The starting design was an 89-residue minibinder directed against the core-binding (CB) domain-containing protein of Brevibacillus. All structures and outcomes described here were predicted computationally and have not been tested experimentally.

Target sequence: MVEAQNALNKGTYIEPSKMTYIDFMHNWLEDKKTTVKARTLEFYSFLVERHILPTIGGMELSKITSRDIQSLYNSLKEAGNLSDENIRKVHTIINDSLDKAFRWEMIAKNPASLVDSPKVSRKEIVVWDENEIQQF

Starting sequence: GRMTEEEFGRRVIEALRRLAPEALKRLRLVSAADDHIRFEALNPKTGEPVSIYYWYRVDGAPAVYDIYDKDGRELAIEEELEEALRALQ

Structure prediction before any mutation:
């Protein structure tokens, strides 16, 4: 009984992960090669390398908290180099990557799912009516 | 040259006339900054707003077109505008 149960548990046993977020994200980007075109991959890689990995890339995947992610967004906002829309895109990337980590049982929950992305404006800057559209 | 709001809007209108003409019923320029231009259109499948982004090329990152539903779910991201807008068909 115990021997058979141990064999079954051994088949599902996963060593505690020491994988860093940077190692995980490089794998995530490699997987993207099969689903997106080269230019789109370069766009993802830019956001990941420039805006995500400098702060949280060195952390162990299982130790990233919602507070760490919120601090990243606050820092990007304070730096003033990214629009709220672009910070929202950064959030989408982090959330999707950590959801994959969660679905693969590398982490117990997705810490990004508890973080609100920056609210983007829905106010019209310019209204193009039907007559203006027709002239195109 | 750098993509302008008017040039991007013209390209969106031309493509939507062919691919999803109902989307043009509520086309609006809703934000622009150094890193993007965003239009909002009508999603013909749901009747709800949909966002059509152009992300500028910056620091070696290429320009791309990116489509989001009203809830912030990415419907498509593509190198070509018509390819991205097929998400609305």
């Amino acid at each position: 009984m115990v021997e058979a149960q141990n064999a079954l548990n051994k088949g599902t046993y996963i060593e505690p992960s020491k994988m860093t977020y940077i190692d995980f994200m490089h794998n995530w980007l490699e997987d993207k090669k099969t689903t997106v075109k080269a230019r789109t991959l370069e766009f993802y890689s830019f956001l990941v390398e420039r805006h995500i990995l400098p702060t949280i890339g060195g952390m162990e995947l299982s130790k990233i908290t919602s507070r760490d992610i919120q601090s990243l967004y606050n820092s990007l906002k304070e730096a003033g180099n990214l629009s709220d829309e672009n910070i929202r895109k950064v959030h989408t990337i982090i959330n999707d990557s950590l959801d994959k980590a969660f679905r693969w049982e590398m982490i117990a929950k997705n810490p990004a799912s508890l973080v609100d992305s920056p609210k983007v404006s829905r106010k019209e800057i310019v209204v193009w009516d039907e007559n203006e559209i027709q002239q195109f | 040259g750098r993509m302008t709001e008017e040039e991007f809007g013209r390209r969106v209108i031309e493509a939507l006339r062919r691919l999803a003409p109902e989307a043009l019923k509520r086309l609006r320029l809703v934000s622009a900054a150094d890193d993007h231009i965003r239009f909002e259109a009508l999603n013909p499948k749901t009747g709800e707003p949909v966002s059509i982004y152009y992300w500028y090329r910056v620091d070696g990152a290429p320009a791309v077109y990116d489509i989001y539903d009203k809830d912030g779910r990415e419907l498509a991201i593509e190198e070509e505008l018509e390819e991205a807008l097929r998400a609305l068909q």

The binder laid its β-sheet against the target's helices. Binder W55, V64 and I77 surrounded target F43, while polar side chains engaged target E85 and K89. At the sheet's edge, binder L29 paired through its backbone with target I125 and V126, and I13 in the first helix rested against target W128, I133 and F136. Each trial introduced substitutions into the parent sequence, the best design at that point.

## Trial 1: R10Q and E79A

Relative to the parent sequence, R10Q with E79A was predicted to weaken the association greatly. Binder R10, in helix 1, had only grazed target F136, whereas loop residue E79 had lain against target K37 and R39 and hydrogen-bonded to the backbone of A38 and R39. Alanine cannot make those side-chain bonds, but the variant could not be placed reliably and neither substitution was isolated.

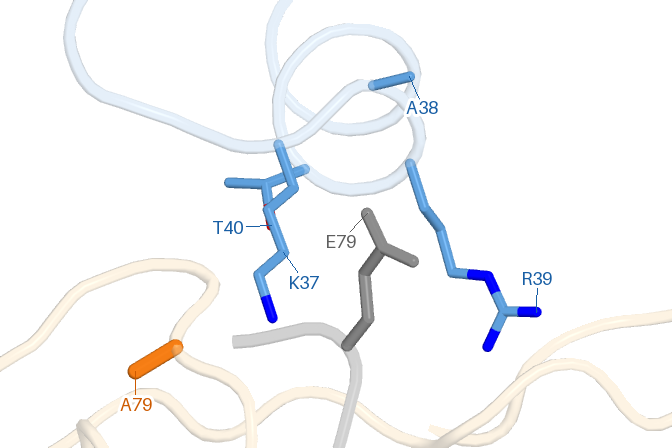
E79A, overlaid on the parent pose, near target K37, A38, R39 and T40, with the old side chain gray, the new one orange and target residues blue. Each close-up shows one of several predicted models, with close polar atoms joined by dashes; the discussion ignores those that don't recur across predictions.

## Trial 2: A33D

In terms of predicted binding, A33D was a step backward. Aspartate turned a marginal contact between strand 1 and target S83 into a closer one, possibly at the cost of partly burying an unpaired charge.

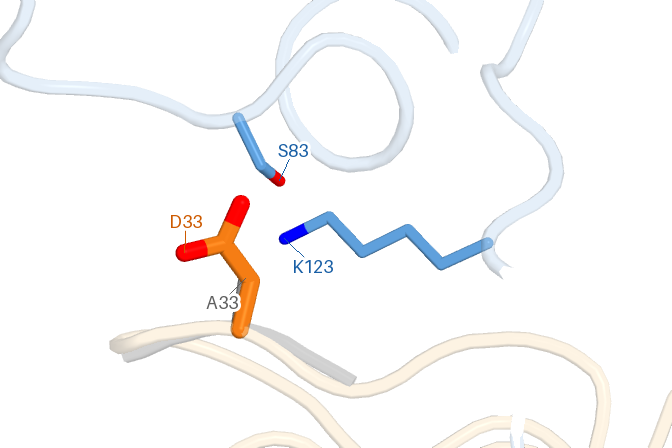
A33D with target S83 and K123.

## Trial 3: Y68M

In the Y68M variant, the modelled interaction was strengthened. The strand 4 tyrosine had hydrogen-bonded to target K89, whereas methionine only brushed K89 and T92. The backbone of binder G72 gained a hydrogen bond to target T92, although binder R28, L29 and D35 each lost contact elsewhere. The flexible side chain may have let the neighboring loop settle closer. Y68M was carried forward.

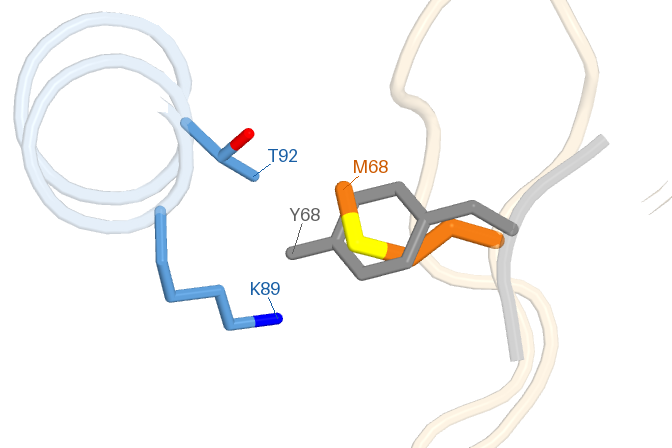
Y68M with target K89 and T92.

## Trial 4: R57F and D66E

Compared with the parent sequence, R57F with D66E weakened the computed association. Loop position 57 shifted its contact from target F46 to F43. The longer E66 on strand 4 kept the salt bridge to target K89, but the bond from binder G72 to target T92 disappeared. Either substitution could have been responsible.

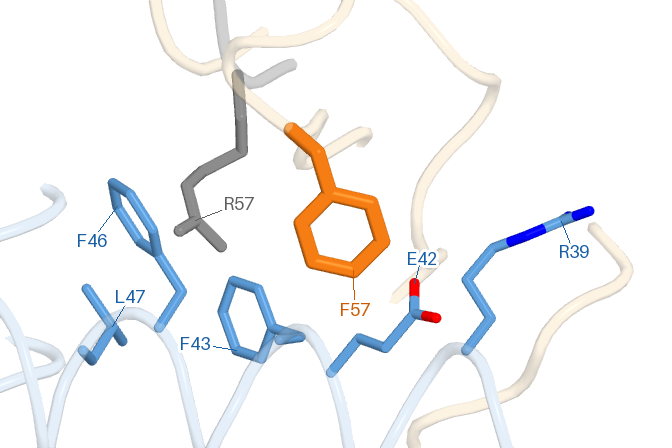
R57F with target R39, E42, F43, F46 and L47.

## Trial 5: R38E and V64L

For predicted binding, R38E with V64L was a large step backward, and no reliable pose emerged. Binder R38, on strand 2, had formed a salt bridge with target E85, which glutamate would be expected to repel. Leucine also added bulk on strand 4, where V64 had fitted against target R39 and F43. The two effects could not be separated.

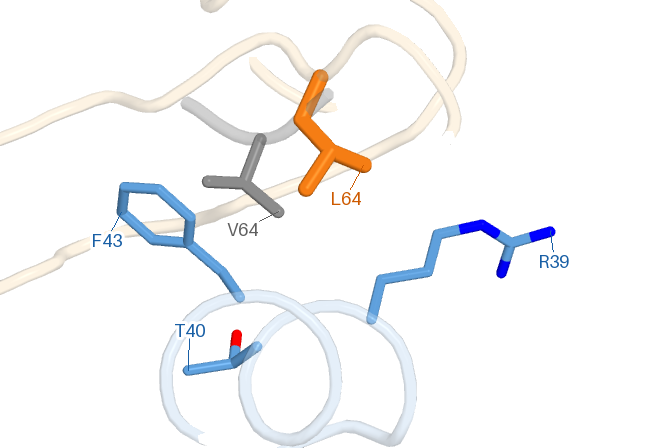
V64L with target R39, T40 and F43.

## Trial 6: E6L

In the E6L variant, the predicted interaction was essentially preserved. Both side chains rested on target F136 from helix 1, so added hydrophobicity apparently offered little here. Binder R28 and L29 regained contacts with target E124 and I125, without net benefit. The parent sequence was kept.

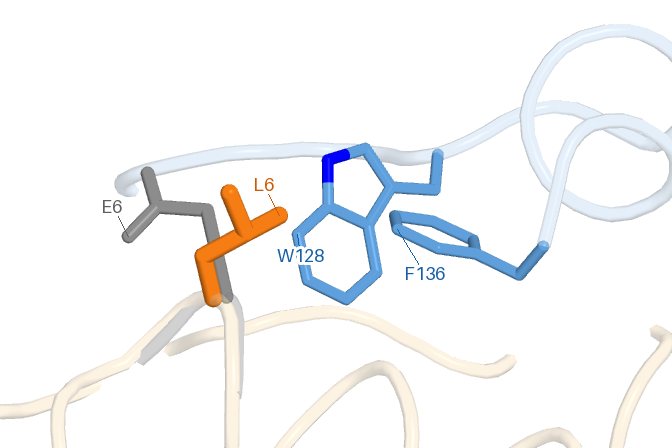
E6L with target W128 and F136.

## Trial 7: L29M and E74M

Relative to the parent sequence, L29M with E74M sharply weakened the modelled association, leaving the binder's position uncertain. L29 had paired with target V126 through backbone atoms that methionine retains. Loop residue E74, however, had used its carboxylate to hydrogen-bond with target Y44 and form a salt bridge with K89. Its removal was a plausible cause, though not isolated here.

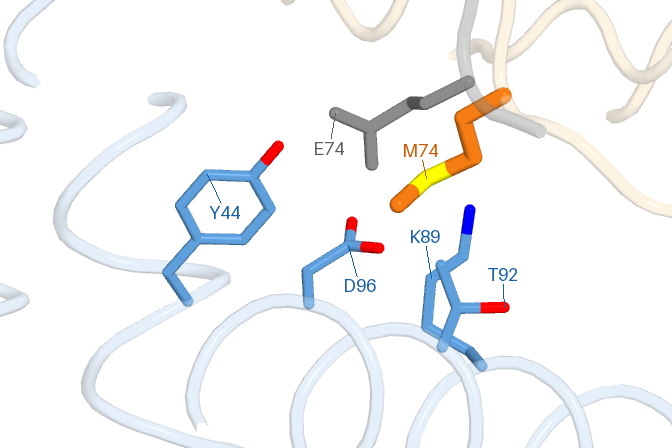
E74M with target Y44, K89, T92 and D96.

## Trial 8: I77F

In terms of expected binding, I77F was a major setback. On strand 5, phenylalanine kept the contacts with target T40, F43 and Y44 and also reached K89. However, binder D59 and A61 came away from target F46, and P62 from E42. The ring was probably too large for this site and displaced the nearby loop.

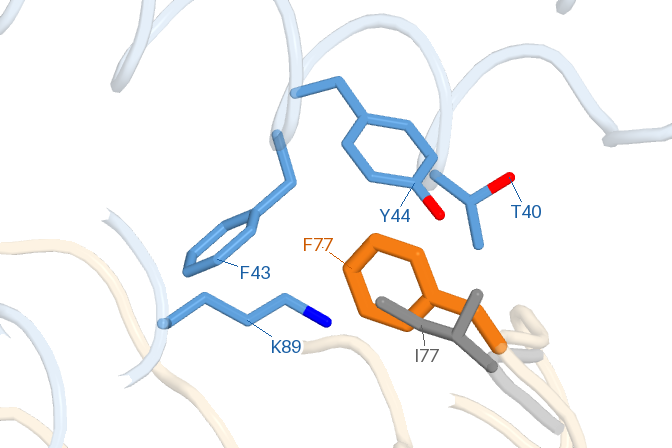
I77F with target T40, F43, Y44 and K89.

## Trial 9: W55M

In the W55M variant, the computed interaction was greatly weakened. From strand 3, tryptophan had spanned target F43, E85, N86 and K89, while methionine reached only F43. A narrow side chain apparently could not replace the broad indole surface bridging the two target helices.

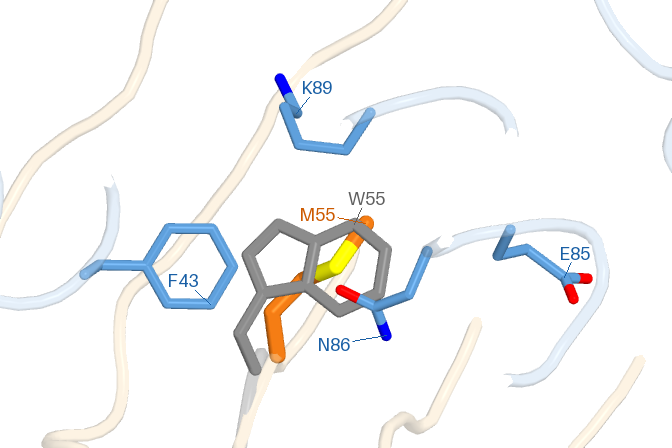
W55M with target F43, E85, N86 and K89.

## Trial 10: S31E

Against the parent sequence, S31E was predicted to weaken the association severely. The strand 1 serine had hydrogen-bonded to target E85. Glutamate instead placed a negative charge beside it, and the likely repulsion was not offset by new contact with target K123.

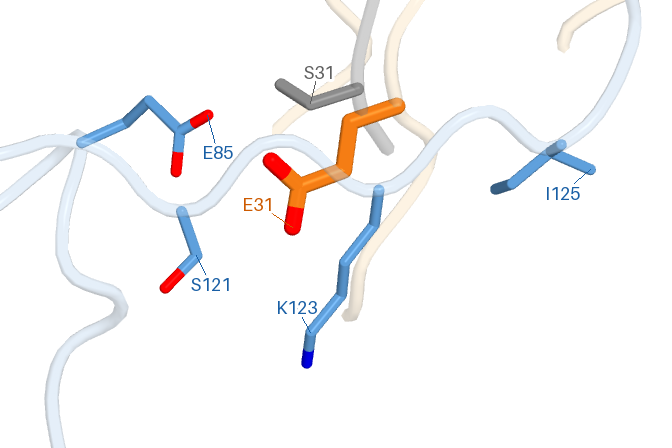
S31E with target E85, S121, K123 and I125.

## Trial 11: L29E and V64L

For modelled binding, L29E with V64L was a large step backward. Binder E29 kept the backbone pairing with target V126 but brought charge to a nonpolar position. L64 additionally reached target T40, while binder A61, P62 and E79 lost contacts with target F46, E42 and A38, respectively. This suggested crowding, consistent with trial 5, but V64L was never tested alone.

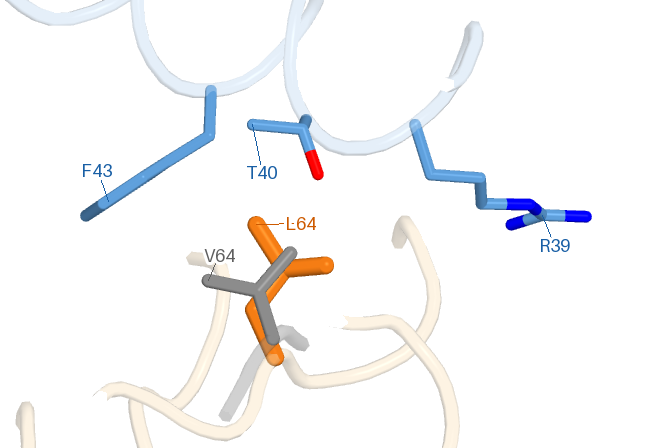
V64L with target R39, T40 and F43.

## Trial 12: E78L

In the E78L variant, the predicted interaction was weakened. Like glutamate, leucine at this strand 5 position scarcely reached target T40, so it probably buried little surface. Binder D59 lost contact with target F46 and binder R28 regained its salt bridge to target E124, but the contacts offered no clear explanation.

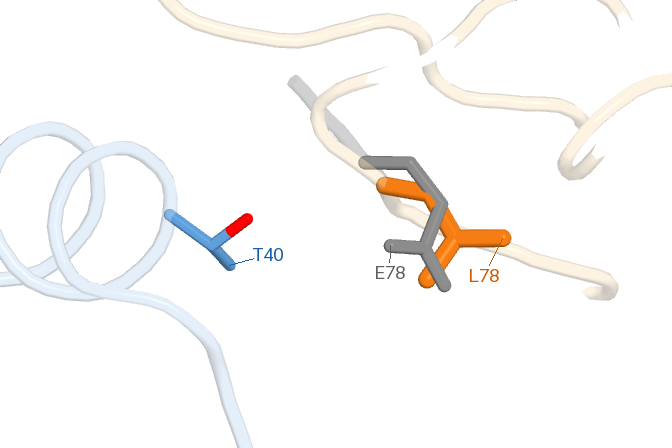
E78L with target T40.

## Trial 13: E78H

Relative to the parent sequence, E78H strengthened the computed association. Histidine lay only loosely against target K37 and T40. Its neighbor E79 gained a backbone hydrogen bond to target T40 and lost its bond to A38, while binder R38 bonded to the backbone of target S121. Since leucine had also removed the charge, the benefit more likely came from a local adjustment particular to histidine. E78H was carried forward.

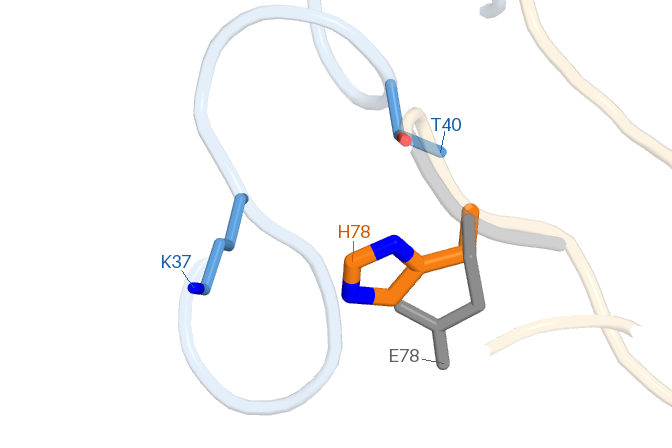
E78H with target K37 and T40.

## Trial 14: A63P

In terms of predicted binding, A63P was a step backward. The backbone of binder A63 had hydrogen-bonded to target R39, whereas proline made no persistent contact. Binder A61, P62 and E79 also lost contacts, suggesting that a second consecutive proline distorted the loop.

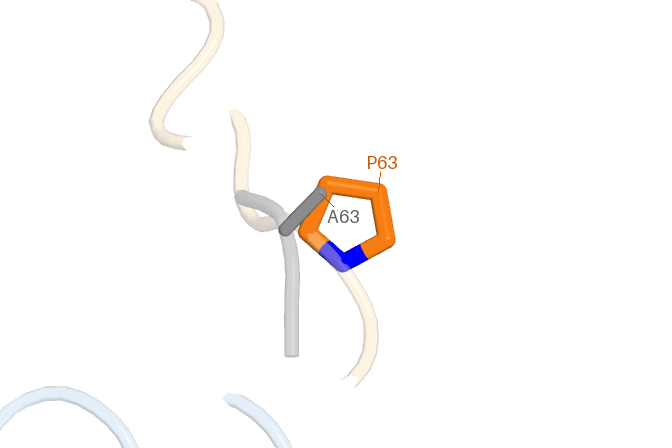
The binder substitution A63P.

## Trial 15: A32S

In the A32S variant, the modelled interaction was about the same. Alanine and serine on strand 1 both made only glancing contact with target I125, and the hydroxyl found no target partner. The parent sequence was kept.

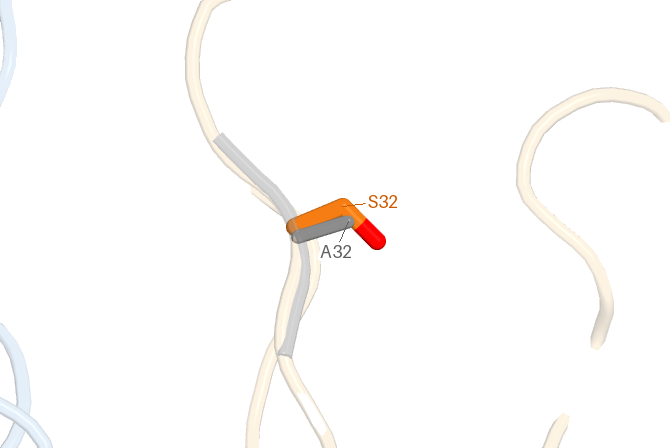
The binder substitution A32S.

## Trial 16: A32S and H36S

Compared with the parent sequence, A32S with H36S was predicted to strengthen the association. On strand 2, H36 had rested on target E85, whereas S36 hydrogen-bonded to target S83. The pose shifted, and binder S32, V30 and L29 paired through their backbones with target E124, V126 and W128, respectively. Binder E5 also gained contact with W128 as binder F39 lost it.

Because A32S alone had been neutral, the gain appeared to require H36S, whose smaller side chain may have permitted the new strand pairing. Whether H36S would have sufficed alone was not tested. Both substitutions were carried forward.

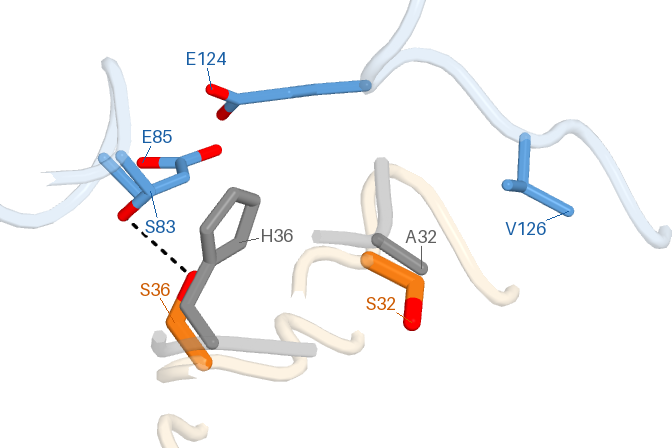
H36S and A32S with target S83, E85, E124 and V126.

## Trial 17: E6Y and K25E

For expected binding, E6Y with K25E was a setback. Tyrosine lay against target W128 and F136, as glutamate had. In helix 2, binder K25 had just reached target E130, and E25 made no lasting contact, perhaps through charge repulsion. Binder S36 also lost its bond to target S83. The decline could not be assigned to either substitution.

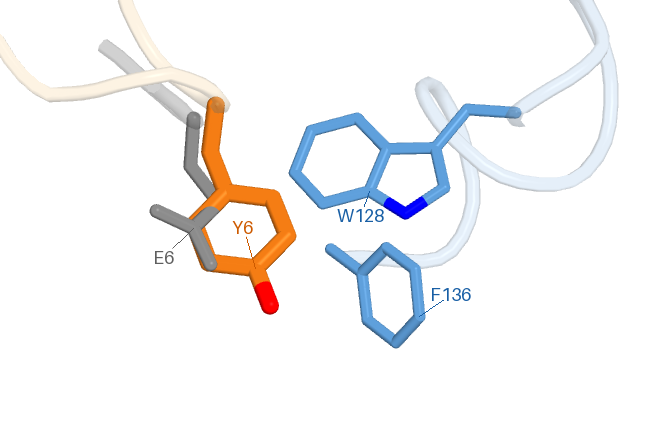
E6Y with target W128 and F136.

## Trial 18: E74I

In the E74I variant, the predicted interaction was greatly weakened, and no dependable pose was found. Isoleucine could supply neither the hydrogen bond to target Y44 nor the salt bridge to K89. Together with trial 7, this suggested that the site needed the carboxylate.

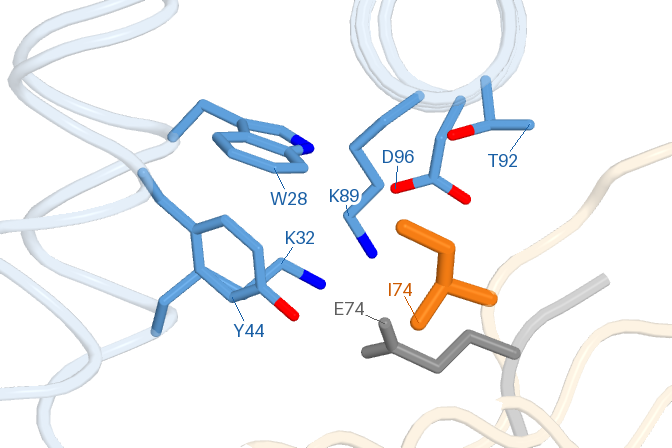
E74I with target W28, K32, Y44, K89, T92 and D96.

## Trial 19: Y53R

Relative to the parent sequence, Y53R weakened the computed association markedly. The strand 3 tyrosine had both lain against and hydrogen-bonded to target E85. Arginine formed a salt bridge with E85 but came close to target K89, and binder L29 lost its pairing with target W128. Repulsion and loss of the ring probably outweighed the new ion pair.

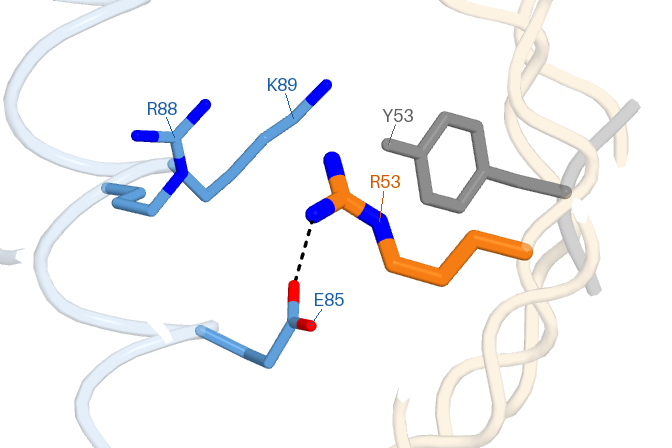
Y53R with target E85, R88 and K89.

## Final design and interface requirements

The best design, from trial 16, carried A32S, H36S, Y68M and E78H. It was predicted to bind far better than the starting design, with a confidently modelled interface.

Final sequence: GRMTEEEFGRRVIEALRRLAPEALKRLRLVSSADDSIRFEALNPKTGEPVSIYYWYRVDGAPAVYDIMDKDGRELAIHEELEEALRALQ

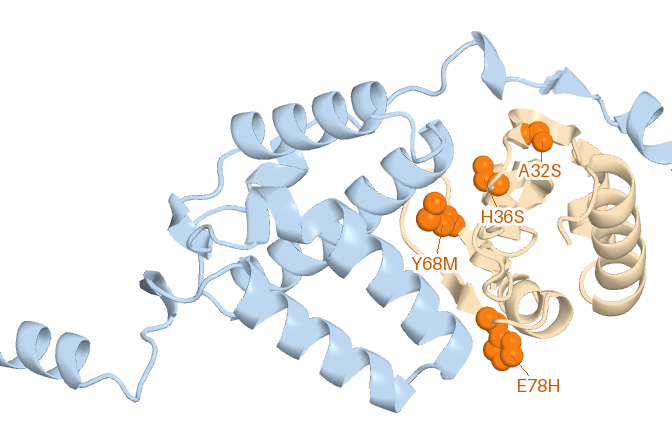
The final complex, with the target pale blue, the binder pale orange and side chains differing from the start as orange spheres.

The predictions favored a closely fitted hydrophobic group around target F43: a broad aromatic at binder position 55, isoleucine at 77 and, less certainly, valine at 64. Target Y44 and K89 were best served by glutamate at binder position 74, with D66 also pairing with K89. Around target E85, the favored partners were the neutral hydrogen-bond donors S31 and Y53, alongside R38. Serines at binder positions 32 and 36 together accompanied extended backbone pairing along target E124 to W128, while helix 1 covered target W128, I133 and F136. At the periphery, methionine was favored at binder position 68 and histidine at 78.

The predictions disfavored extra bulk at binder position 77, a narrower side chain at 55, nonpolar residues at 74, aspartate at 33, leucine at 78 and proline at 63. They also argued against placing negative charge beside target E85 or positive charge beside target K89.